# Reading a Strand-and-Loop Surface: Minibinder Design Against bL21

## The chemical problem

The target is the bacterial large ribosomal subunit protein bL21, a component of the ribosome; the sequence used here may be only one domain of it. The site combines several kinds of surface. Its strands offer greasy side chains, Val4, Leu39, Leu40 and Val47, beside the polar Gln11, Thr42 and Gln46 and the positively charged Arg13. Its loops add Asp44, Gly45, Leu49 and Glu50, and a helix contributes Pro51 and Leu54. A binder must cover the greasy patches while satisfying the charge and the exposed backbone nearby.

Every structure and every outcome below is a computed prediction; nothing has been measured in a laboratory.

Target sequence: MEAVIATGGKQYRVAPGQVIKVERLGQTKGTAVEFRDVLLVTQDGQVTLEPKALKSAKVTGEVVEEKKGAKVLVVKFKRRKNYRRKRGHRQILTAVRITKIEV

Starting binder, 88 residues: SRDEREIERLLREARRLIARGNKLFKRIAREGDLSRRERERMRREFARGLERLEELLREMEARGADEDKRKFVTRAKIFFQMMIEELQ

Computed backbone of the complex, before any changes:
């Protein structure tokens, strides 16, 4: 059984036991999280994608860690405080272990 | 109205494409040793279906299809895109 969920402007194909890395959730390790924007579910060679059938669907997971995923190369010694005040682009990703898909 | 009838026709075509996609998905799930040539043939079929689903969605939008109908076709596109990636 797999699902596709939407979160943080991206889509993830998930199954129980899988770890996905999503946009920062701001949750500590061990916190249960739910993803309610379920776009489709697949099981036994069947896809479910009717909105009415997925209205109550949710995907549950547990936060495993939060880590830096972005490649922002900070060029050290370049400089002055003003120079870098708005150029920092750090993407922090939350690793979530998928525990349950409910339809 | 004529637009409502056309939207229903477009939805029927989308359902037909989804049914065909499901048939291919079942074959992929059962047959773990598809040849490279067979995988590419199926991938192209999903790619053409995705293009058609995009056309259907644009026509439905132009005719004022409601959000549920547009979401349904959008989810079909996601399924087809997922299968295209699976078959690369």
């Amino acid at each position: 059984m797999e699902a596709v969920i939407a979160t943080g402007g991206k889509q993830y194909r998930v199954a129980p036991g899988q770890v996905i890395k999503v946009e920062r959730l701001g949750q500590t390790k061990g916190t249960a999280v739910e993803f309610r924007d379920v776009l489709l579910v697949t099981q036994d060679g069947q896809v479910t994608l009717e909105p009415k059938a997925l209205k109550s669907a949710k995907v549950t997971g547990e936060v495993v860690e939060e880590k830096k995923g972005a490649k922002v190369l900070v060029v050290k010694f370049k400089r002055r405080k003003n120079y870098r005040r708005k150029r920092g682009h750090r993407q922090i990703l939350t690793a979530v272990r998928i525990t349950k898909i409910e339809v | 109205s004529r637009d409502e009838r056309e939207i229903e026709r477009l939805l029927r075509e989308a359902r037909r494409l989804i049914a065909r996609g499901n048939k291919l998905f079942k074959r992929i799930a059962r047959e773990g040793d598809l040849s490279r040539r067979e995988r590419e043939r199926m991938r192209r079929e999903f790619a053409r279906g995705l293009e058609r689903l995009e056309e259907l969605l644009r026509e439905m939008e132009a005719r004022g299809a409601d959000e549920d109908k547009r979401k349904f076709v959008t989810r079909a596109k996601i399924f087809f895109q997922m299968m295209i990636e699976e078959l690369q």

The binder meets this site with two helices. From helix 1, Asn22 hydrogen-bonds to the backbone of target Val47, Phe25 rests against Thr42 and Gly45, and Lys26 reaches Gly45 and Gln46. From helix 3, Phe72 covers Leu49, Glu50 and Pro51, Arg75 lies along Leu39, Leu49 and Pro51, Ile78 meets Gln11 and Leu40, and Phe79 covers Val47. Near the end of that helix, Met82 touches Arg13 and Glu86 forms a salt bridge with it.

Each step compares a variant with the baseline, the best design so far. At each one, try to guess the outcome from the chemistry first.

## Step 1: Glu86Tyr

Glu86Tyr, near the end of binder helix 3, brings a large predicted loss, so the starting design remains the baseline. Glu86 holds target Arg13 through a salt bridge; Tyr86 only grazes it. Binder Arg75 also loses its contact with Pro51. The likely reason is charge: tyrosine is neutral and cannot replace the acid's attraction to arginine.

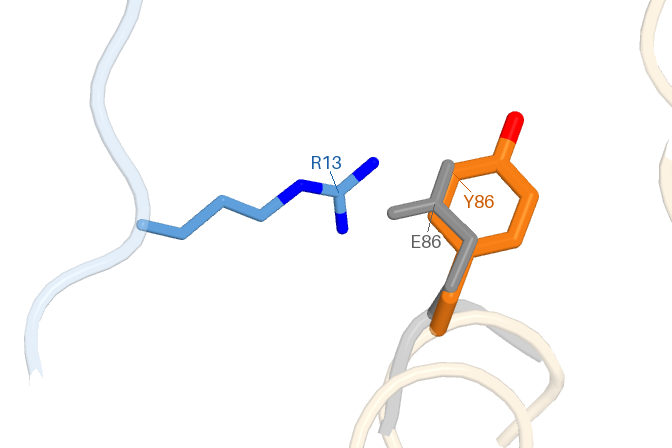
Glu86Tyr beside target Arg13, with the old side chain in gray, the new one in orange and the target residue in blue. Each close-up shows one of several predicted models, with close polar atoms joined by dashes; only those that persist from model to model count as bonds in the text.

## Step 2: Phe79Val

Phe79Val, on helix 3, is predicted to be very harmful, and the baseline stands. In the baseline, Phe79 covers target Val47. The variant has no reliably modelled placement, so its contacts cannot be read. Valine is much smaller and has no ring, which probably leaves Val47 poorly covered.

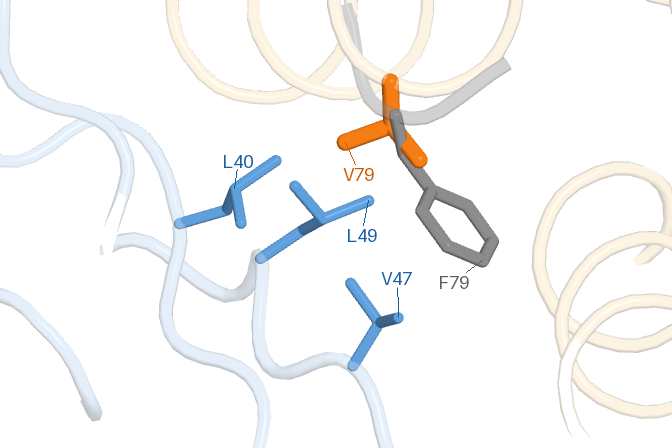
Phe79Val with target residues Leu40, Val47 and Leu49.

## Step 3: Ile18Leu

Ile18Leu, on helix 1, is predicted to strengthen binding, and the variant becomes the new baseline. Ile18 makes only slight contact with target Val47 and Leu49, whereas Leu18 settles against Leu49. Lys26 loses its packing on Gly45 in exchange. The two side chains are equally greasy and equal in size, so the gain probably comes from leucine's different shape.

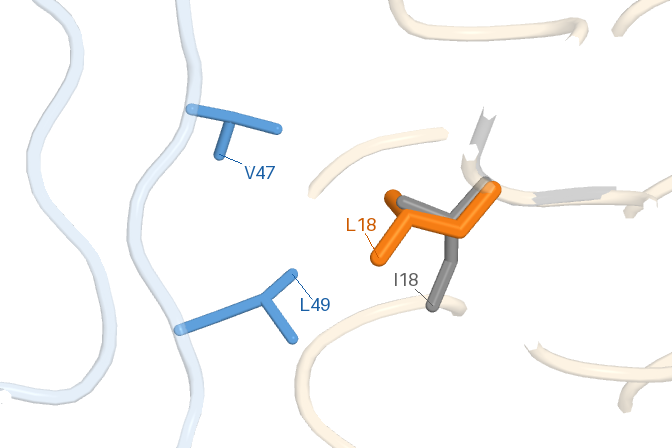
Ile18Leu with target residues Val47 and Leu49.

## Step 4: Ile78Phe

Ile78Phe, on helix 3, is predicted to bind far more weakly, and the Leu18 design stays as the baseline. Ile78 sits against target Val4 and Leu40. Phe78 contacts Gln11 and Leu39 instead, while Lys26 regains Gly45. The ring is probably too large for the place that isoleucine fills.

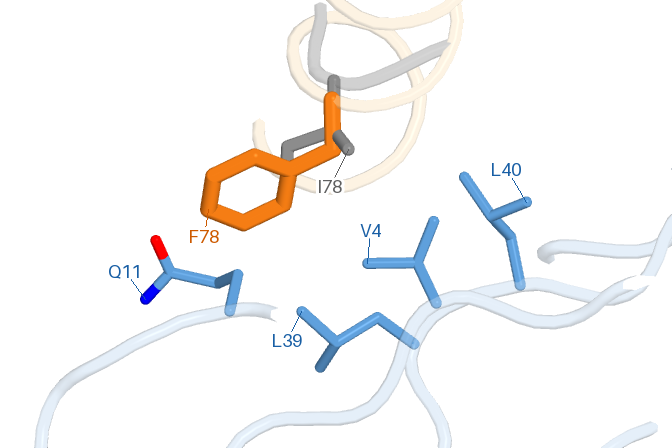
Ile78Phe with target residues Val4, Gln11, Leu39 and Leu40.

## Step 5: Asp68Tyr and Phe79Asn

Asp68Tyr and Phe79Asn, both on helix 3, arrive together. The pair produces a large predicted loss, and the baseline is kept. Asp68 has little to lose, since it only brushes target Pro51, but Phe79 is the residue covering Val47. Neither new side chain is placed with confidence. Asparagine is small and polar, a probable mismatch for greasy Val47, though the pairing leaves the share of each replacement unknown.

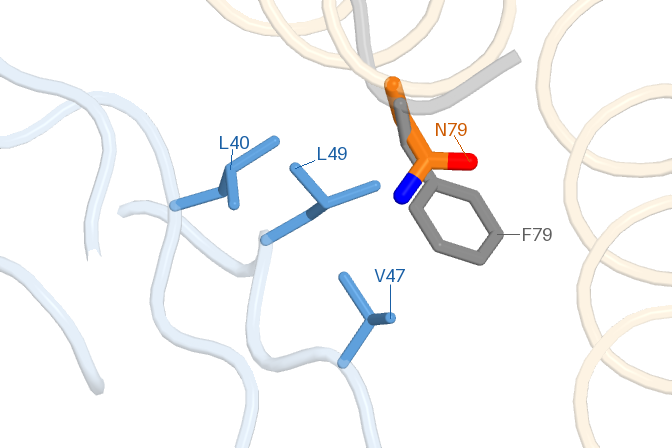
Phe79Asn with target residues Leu40, Val47 and Leu49.

## Step 6: Leu18Glu, Phe72Val and Phe79Gly

This step combines Leu18Glu on helix 1 with Phe72Val and Phe79Gly on helix 3. Predicted binding is far weaker, and the baseline does not move. Before the change, Leu18 rests on target Leu49, Phe72 on Leu49 and Glu50, and Phe79 on Val47. Afterwards, none of the three positions has a trustworthy modelled contact. The set removes greasy bulk at every position, which probably hurts, but the damage cannot be divided among them.

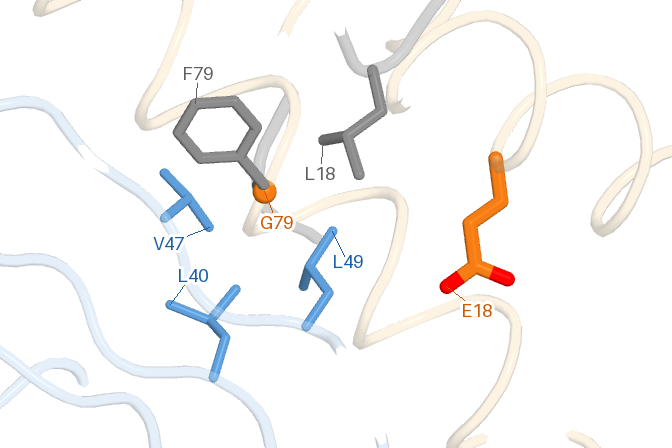
Leu18Glu and Phe79Gly with target residues Leu40, Val47 and Leu49.

## Step 7: Arg75Lys and Ala76Glu

Arg75Lys and Ala76Glu are neighbors on helix 3. Together they are predicted to be strongly harmful, and the baseline holds. The side chain of Arg75 hydrogen-bonds to the backbone of target Leu39 and Leu49 and packs on both, as well as on Pro51; Lys75 keeps only the packing on Leu39. Glu76 gains contact with Leu49, which Ala76 hardly reaches. Elsewhere, Lys26 gains Gly45 and Ile78 loses Leu40. The missing backbone hydrogen bonds are a plausible cause, but the pair is not separated.

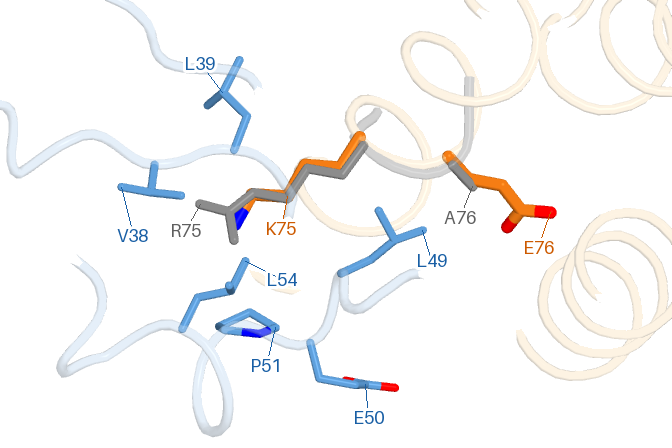
Arg75Lys and Ala76Glu with target residues Val38, Leu39, Leu49, Glu50, Pro51 and Leu54.

## Step 8: Phe25Asn and Arg75Ile

Phe25Asn on helix 1 is joined by Arg75Ile on helix 3. The double variant is predicted to bind much more weakly, so the baseline is unchanged. Phe25 packs on target Thr42, Gly45 and Gln46, and Arg75 does the work described in the previous step. The model gives no dependable position for either newcomer. Isoleucine's side chain cannot hydrogen-bond, so the backbone links of Arg75 are probably gone; how much Asn25 adds to the loss is unclear.

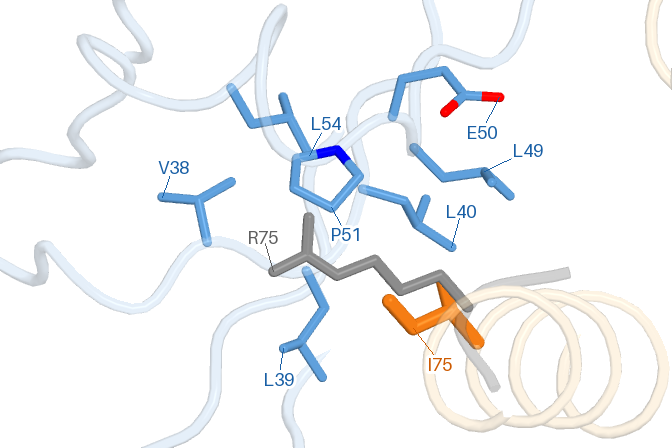
Arg75Ile with target residues Val38, Leu39, Leu40, Leu49, Glu50, Pro51 and Leu54.

## Step 9: Phe25Leu, Ala76Val and Phe79Tyr

Phe25Leu on helix 1 is tried with Ala76Val and Phe79Tyr on helix 3. The trio gives a plain predicted loss, and the baseline remains. Leu25 keeps target Gly45 and Gln46 but gives up Thr42. Val76 now packs on Leu49, and Tyr79 holds Val47 while adding Leu49. Meanwhile Asn22, itself unaltered, loses both its hydrogen bond to the backbone of Val47 and its packing there. That lost polar link may outweigh the added greasy contacts, though no single replacement can be blamed.

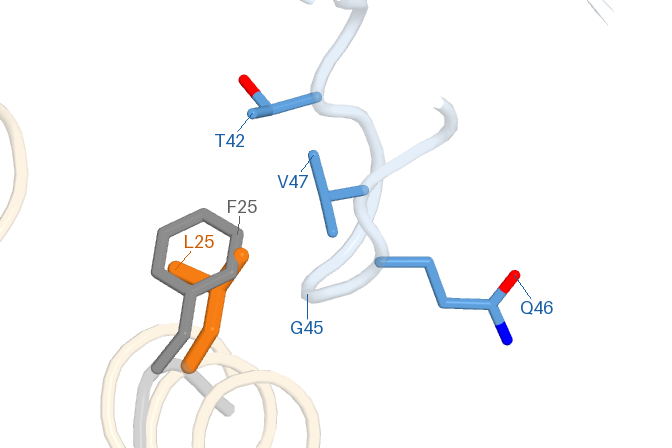
Phe25Leu with target residues Thr42, Gly45, Gln46 and Val47.

## Step 10: Lys26Asp

Lys26Asp, on helix 1, is predicted to be harmless, with no real change in binding; the baseline keeps Lys26. The lysine has only light contact with target Gly45 and Gln46, and the aspartate has equally light contact with Asp44 and Gly45. Asn22 loses its packing on Val47. Even a reversed charge matters little here, probably because this side chain contributes little in either form.

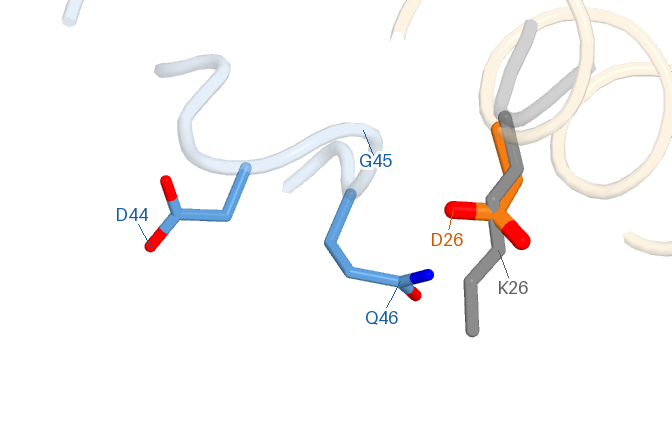
Lys26Asp with target residues Asp44, Gly45 and Gln46.

## Step 11: Ile78Glu

Ile78Glu, on helix 3, causes a large predicted loss, and the baseline stays put. Ile78 packs on target Val4 and Leu40; the variant's own arrangement is too uncertain to read. A negative charge set against two greasy residues is the probable problem.

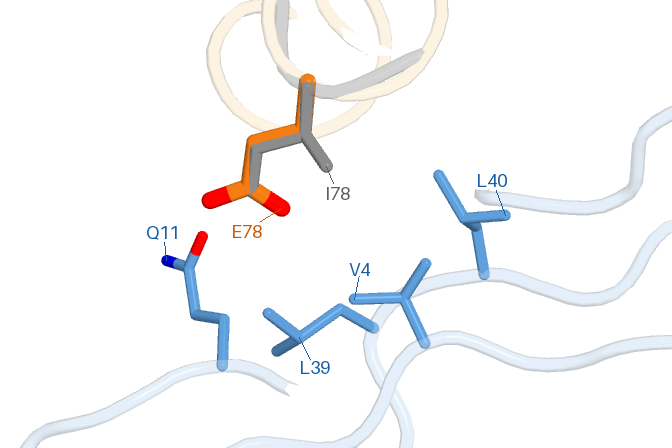
Ile78Glu, laid onto the earlier design's pose, with target residues Val4, Gln11, Leu39 and Leu40.

## Step 12: Asp68Tyr, Arg75Tyr and Ile78His

Asp68Tyr, Arg75Tyr and Ile78His all fall on helix 3. The combination is predicted to weaken binding severely, and the baseline survives. It puts at risk the backbone hydrogen bonds of Arg75 to target Leu39 and Leu49 and the packing of Ile78 on Val4 and Leu40, along with Asp68's faint touch on Pro51. No replacement side chain has a confident placement. Histidine is more polar than isoleucine and probably suits the greasy pair less well, but three simultaneous changes prevent a firm assignment.

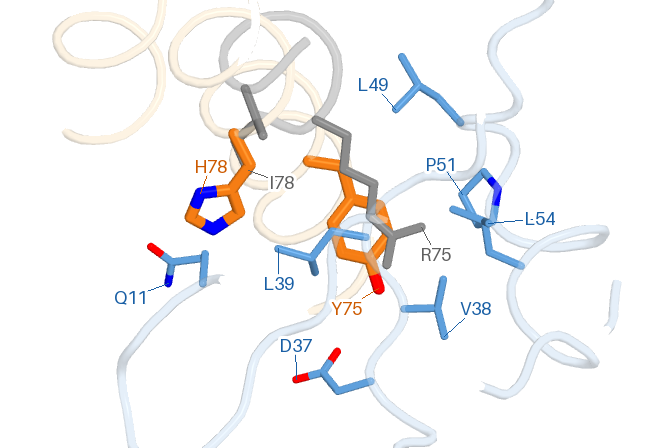
Arg75Tyr and Ile78His with target residues Gln11, Asp37, Val38, Leu39, Leu49, Pro51 and Leu54.

## Step 13: Lys26Ser and Ile78Val

Lys26Ser on helix 1 is paired with Ile78Val on helix 3. The pair yields a predicted gain and becomes the new baseline. Ser26 touches target Gly45 and Gln46 as lightly as Lys26 does. Val78 keeps Leu40 but gives up Val4, and Arg75 loses Pro51. The contacts therefore do not explain the improvement, and neither replacement can claim it alone. Valine does at least preserve a compact, greasy side chain at position 78.

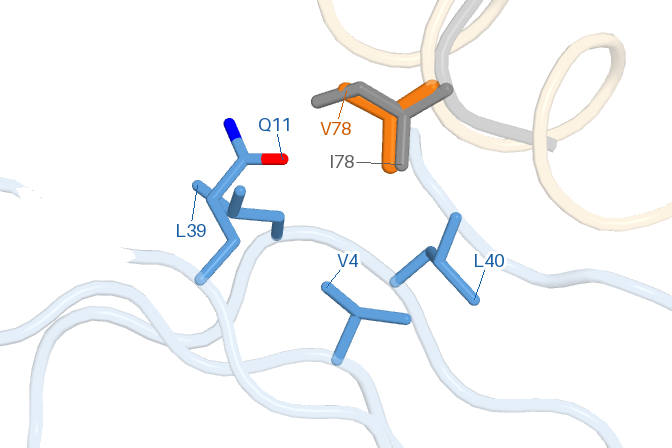
Ile78Val with target residues Val4, Gln11, Leu39 and Leu40.

## Step 14: Phe25Leu and Ser26Tyr

Phe25Leu and Ser26Tyr sit side by side on helix 1. This variant is predicted to bind more weakly, and the baseline from the previous step is retained. Leu25 again keeps target Gly45 and Gln46 without Thr42. Tyr26 packs on Gly45, and its backbone hydrogen-bonds to the backbone of Gly45. These additions do not rescue the design; the smaller, ringless Leu25 may be the reason, but the two effects are not isolated.

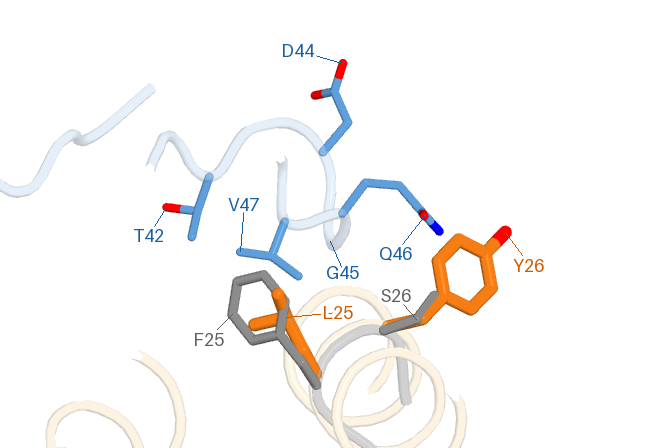
Phe25Leu and Ser26Tyr with target residues Thr42, Asp44, Gly45, Gln46 and Val47.

## Step 15: Ala29Val, Arg75His and Glu86Asp

Ala29Val on helix 1 comes with Arg75His and Glu86Asp on helix 3. Predicted binding is stronger, and the triple variant is now the baseline. Val29 packs on target Gly45, which Ala29 scarcely meets. His75 packs on Leu39 and Leu49 and hydrogen-bonds to the backbone of both, where Arg75 in the previous baseline bonds only to that of Leu49. Asp86 preserves the salt bridge with Arg13. Phe72 gains Pro51 and Phe79 gains Leu49, while Asn22 loses packing on Gln46 and Val47. Preserved charge and polar links probably help the set work, but the credit is shared.

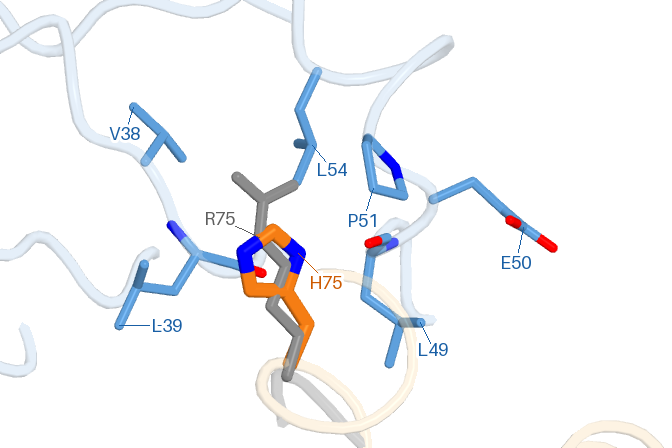
Arg75His with target residues Val38, Leu39, Leu49, Glu50, Pro51 and Leu54.

## Step 16: Val78Gln and Phe79Met

Val78Gln and Phe79Met are adjacent on helix 3. They bring a large predicted loss, leaving the baseline as it was. Val78 packs on target Val4 and Leu40, and Phe79 on Val47 and Leu49; neither replacement has a reliable modelled position. Glutamine's polarity is a probable fault beside greasy residues, while the effect of methionine cannot be separated from it.

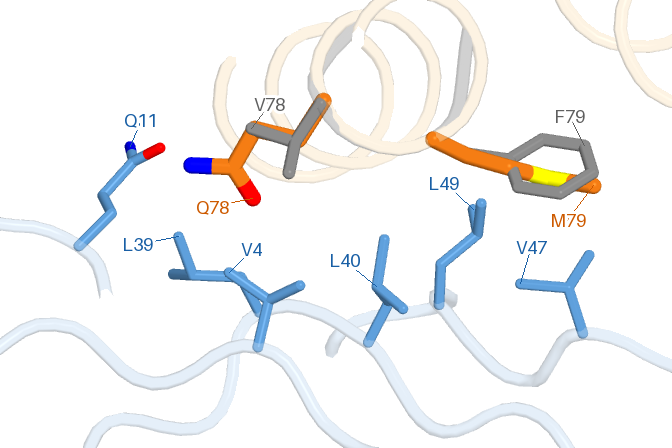
Val78Gln and Phe79Met, laid onto the earlier design's pose, with target residues Val4, Gln11, Leu39, Leu40, Val47 and Leu49.

## The final design

The best design is the variant from Step 15. It carries Ile18Leu, Lys26Ser, Ala29Val, Arg75His, Ile78Val and Glu86Asp, and it shows a large predicted gain over the start, with a confidently modelled interface.

Final binder: SRDEREIERLLREARRLLARGNKLFSRIVREGDLSRRERERMRREFARGLERLEELLREMEARGADEDKRKFVTHAKVFFQMMIEDLQ

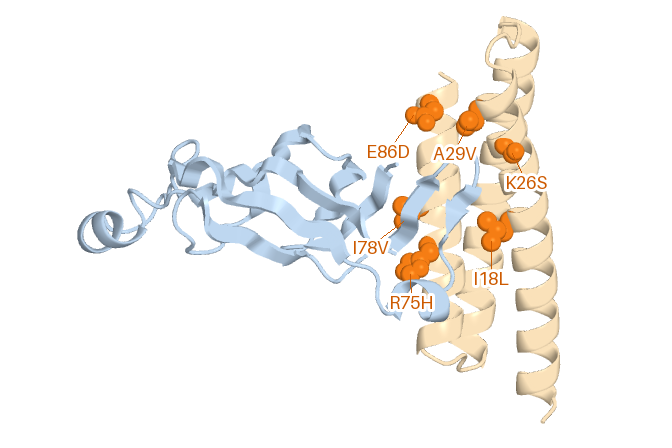
The whole final complex, with the target in pale blue, the binder in pale orange and the side chains that differ from the start as orange spheres.

## What this target wants from a binder

The predictions favor a greasy core on helix 3 with polar anchors around it. Position 79 faces target Val47 and favors phenylalanine: valine alone is very harmful, and asparagine, glycine and methionine appear only in variants with large losses. Tyrosine keeps the contact, but within a losing set. Position 78 faces Val4 and Leu40 and favors a compact, greasy side chain such as valine or isoleucine; phenylalanine and glutamate each fail alone.

Position 86 needs an acid for Arg13, and either aspartate or glutamate keeps the salt bridge. Position 75 favors a side chain that hydrogen-bonds to the backbone of Leu39 and Leu49, as arginine and histidine do. Lysine, isoleucine and tyrosine there occur only in losing combinations, so the case against them is suggestive.

On helix 1, leucine at 18 is favored over isoleucine for meeting Leu49. Phenylalanine at 25 covers Thr42, Gly45 and Gln46, and every variant that replaces it loses, though always alongside other changes. Position 26 is tolerant of lysine or aspartate, and serine sits there in the best design. Valine at 29 adds contact with Gly45, but its own value is untested. Asn22, Phe72 and Met82 also contribute contacts; the first and last are never varied, and Phe72 is replaced only within a losing set.

Above all, the predictions advise against putting charge or polarity opposite Val4 and Leu40, shrinking the aromatic residue over Val47, or leaving Arg13 without an acidic partner.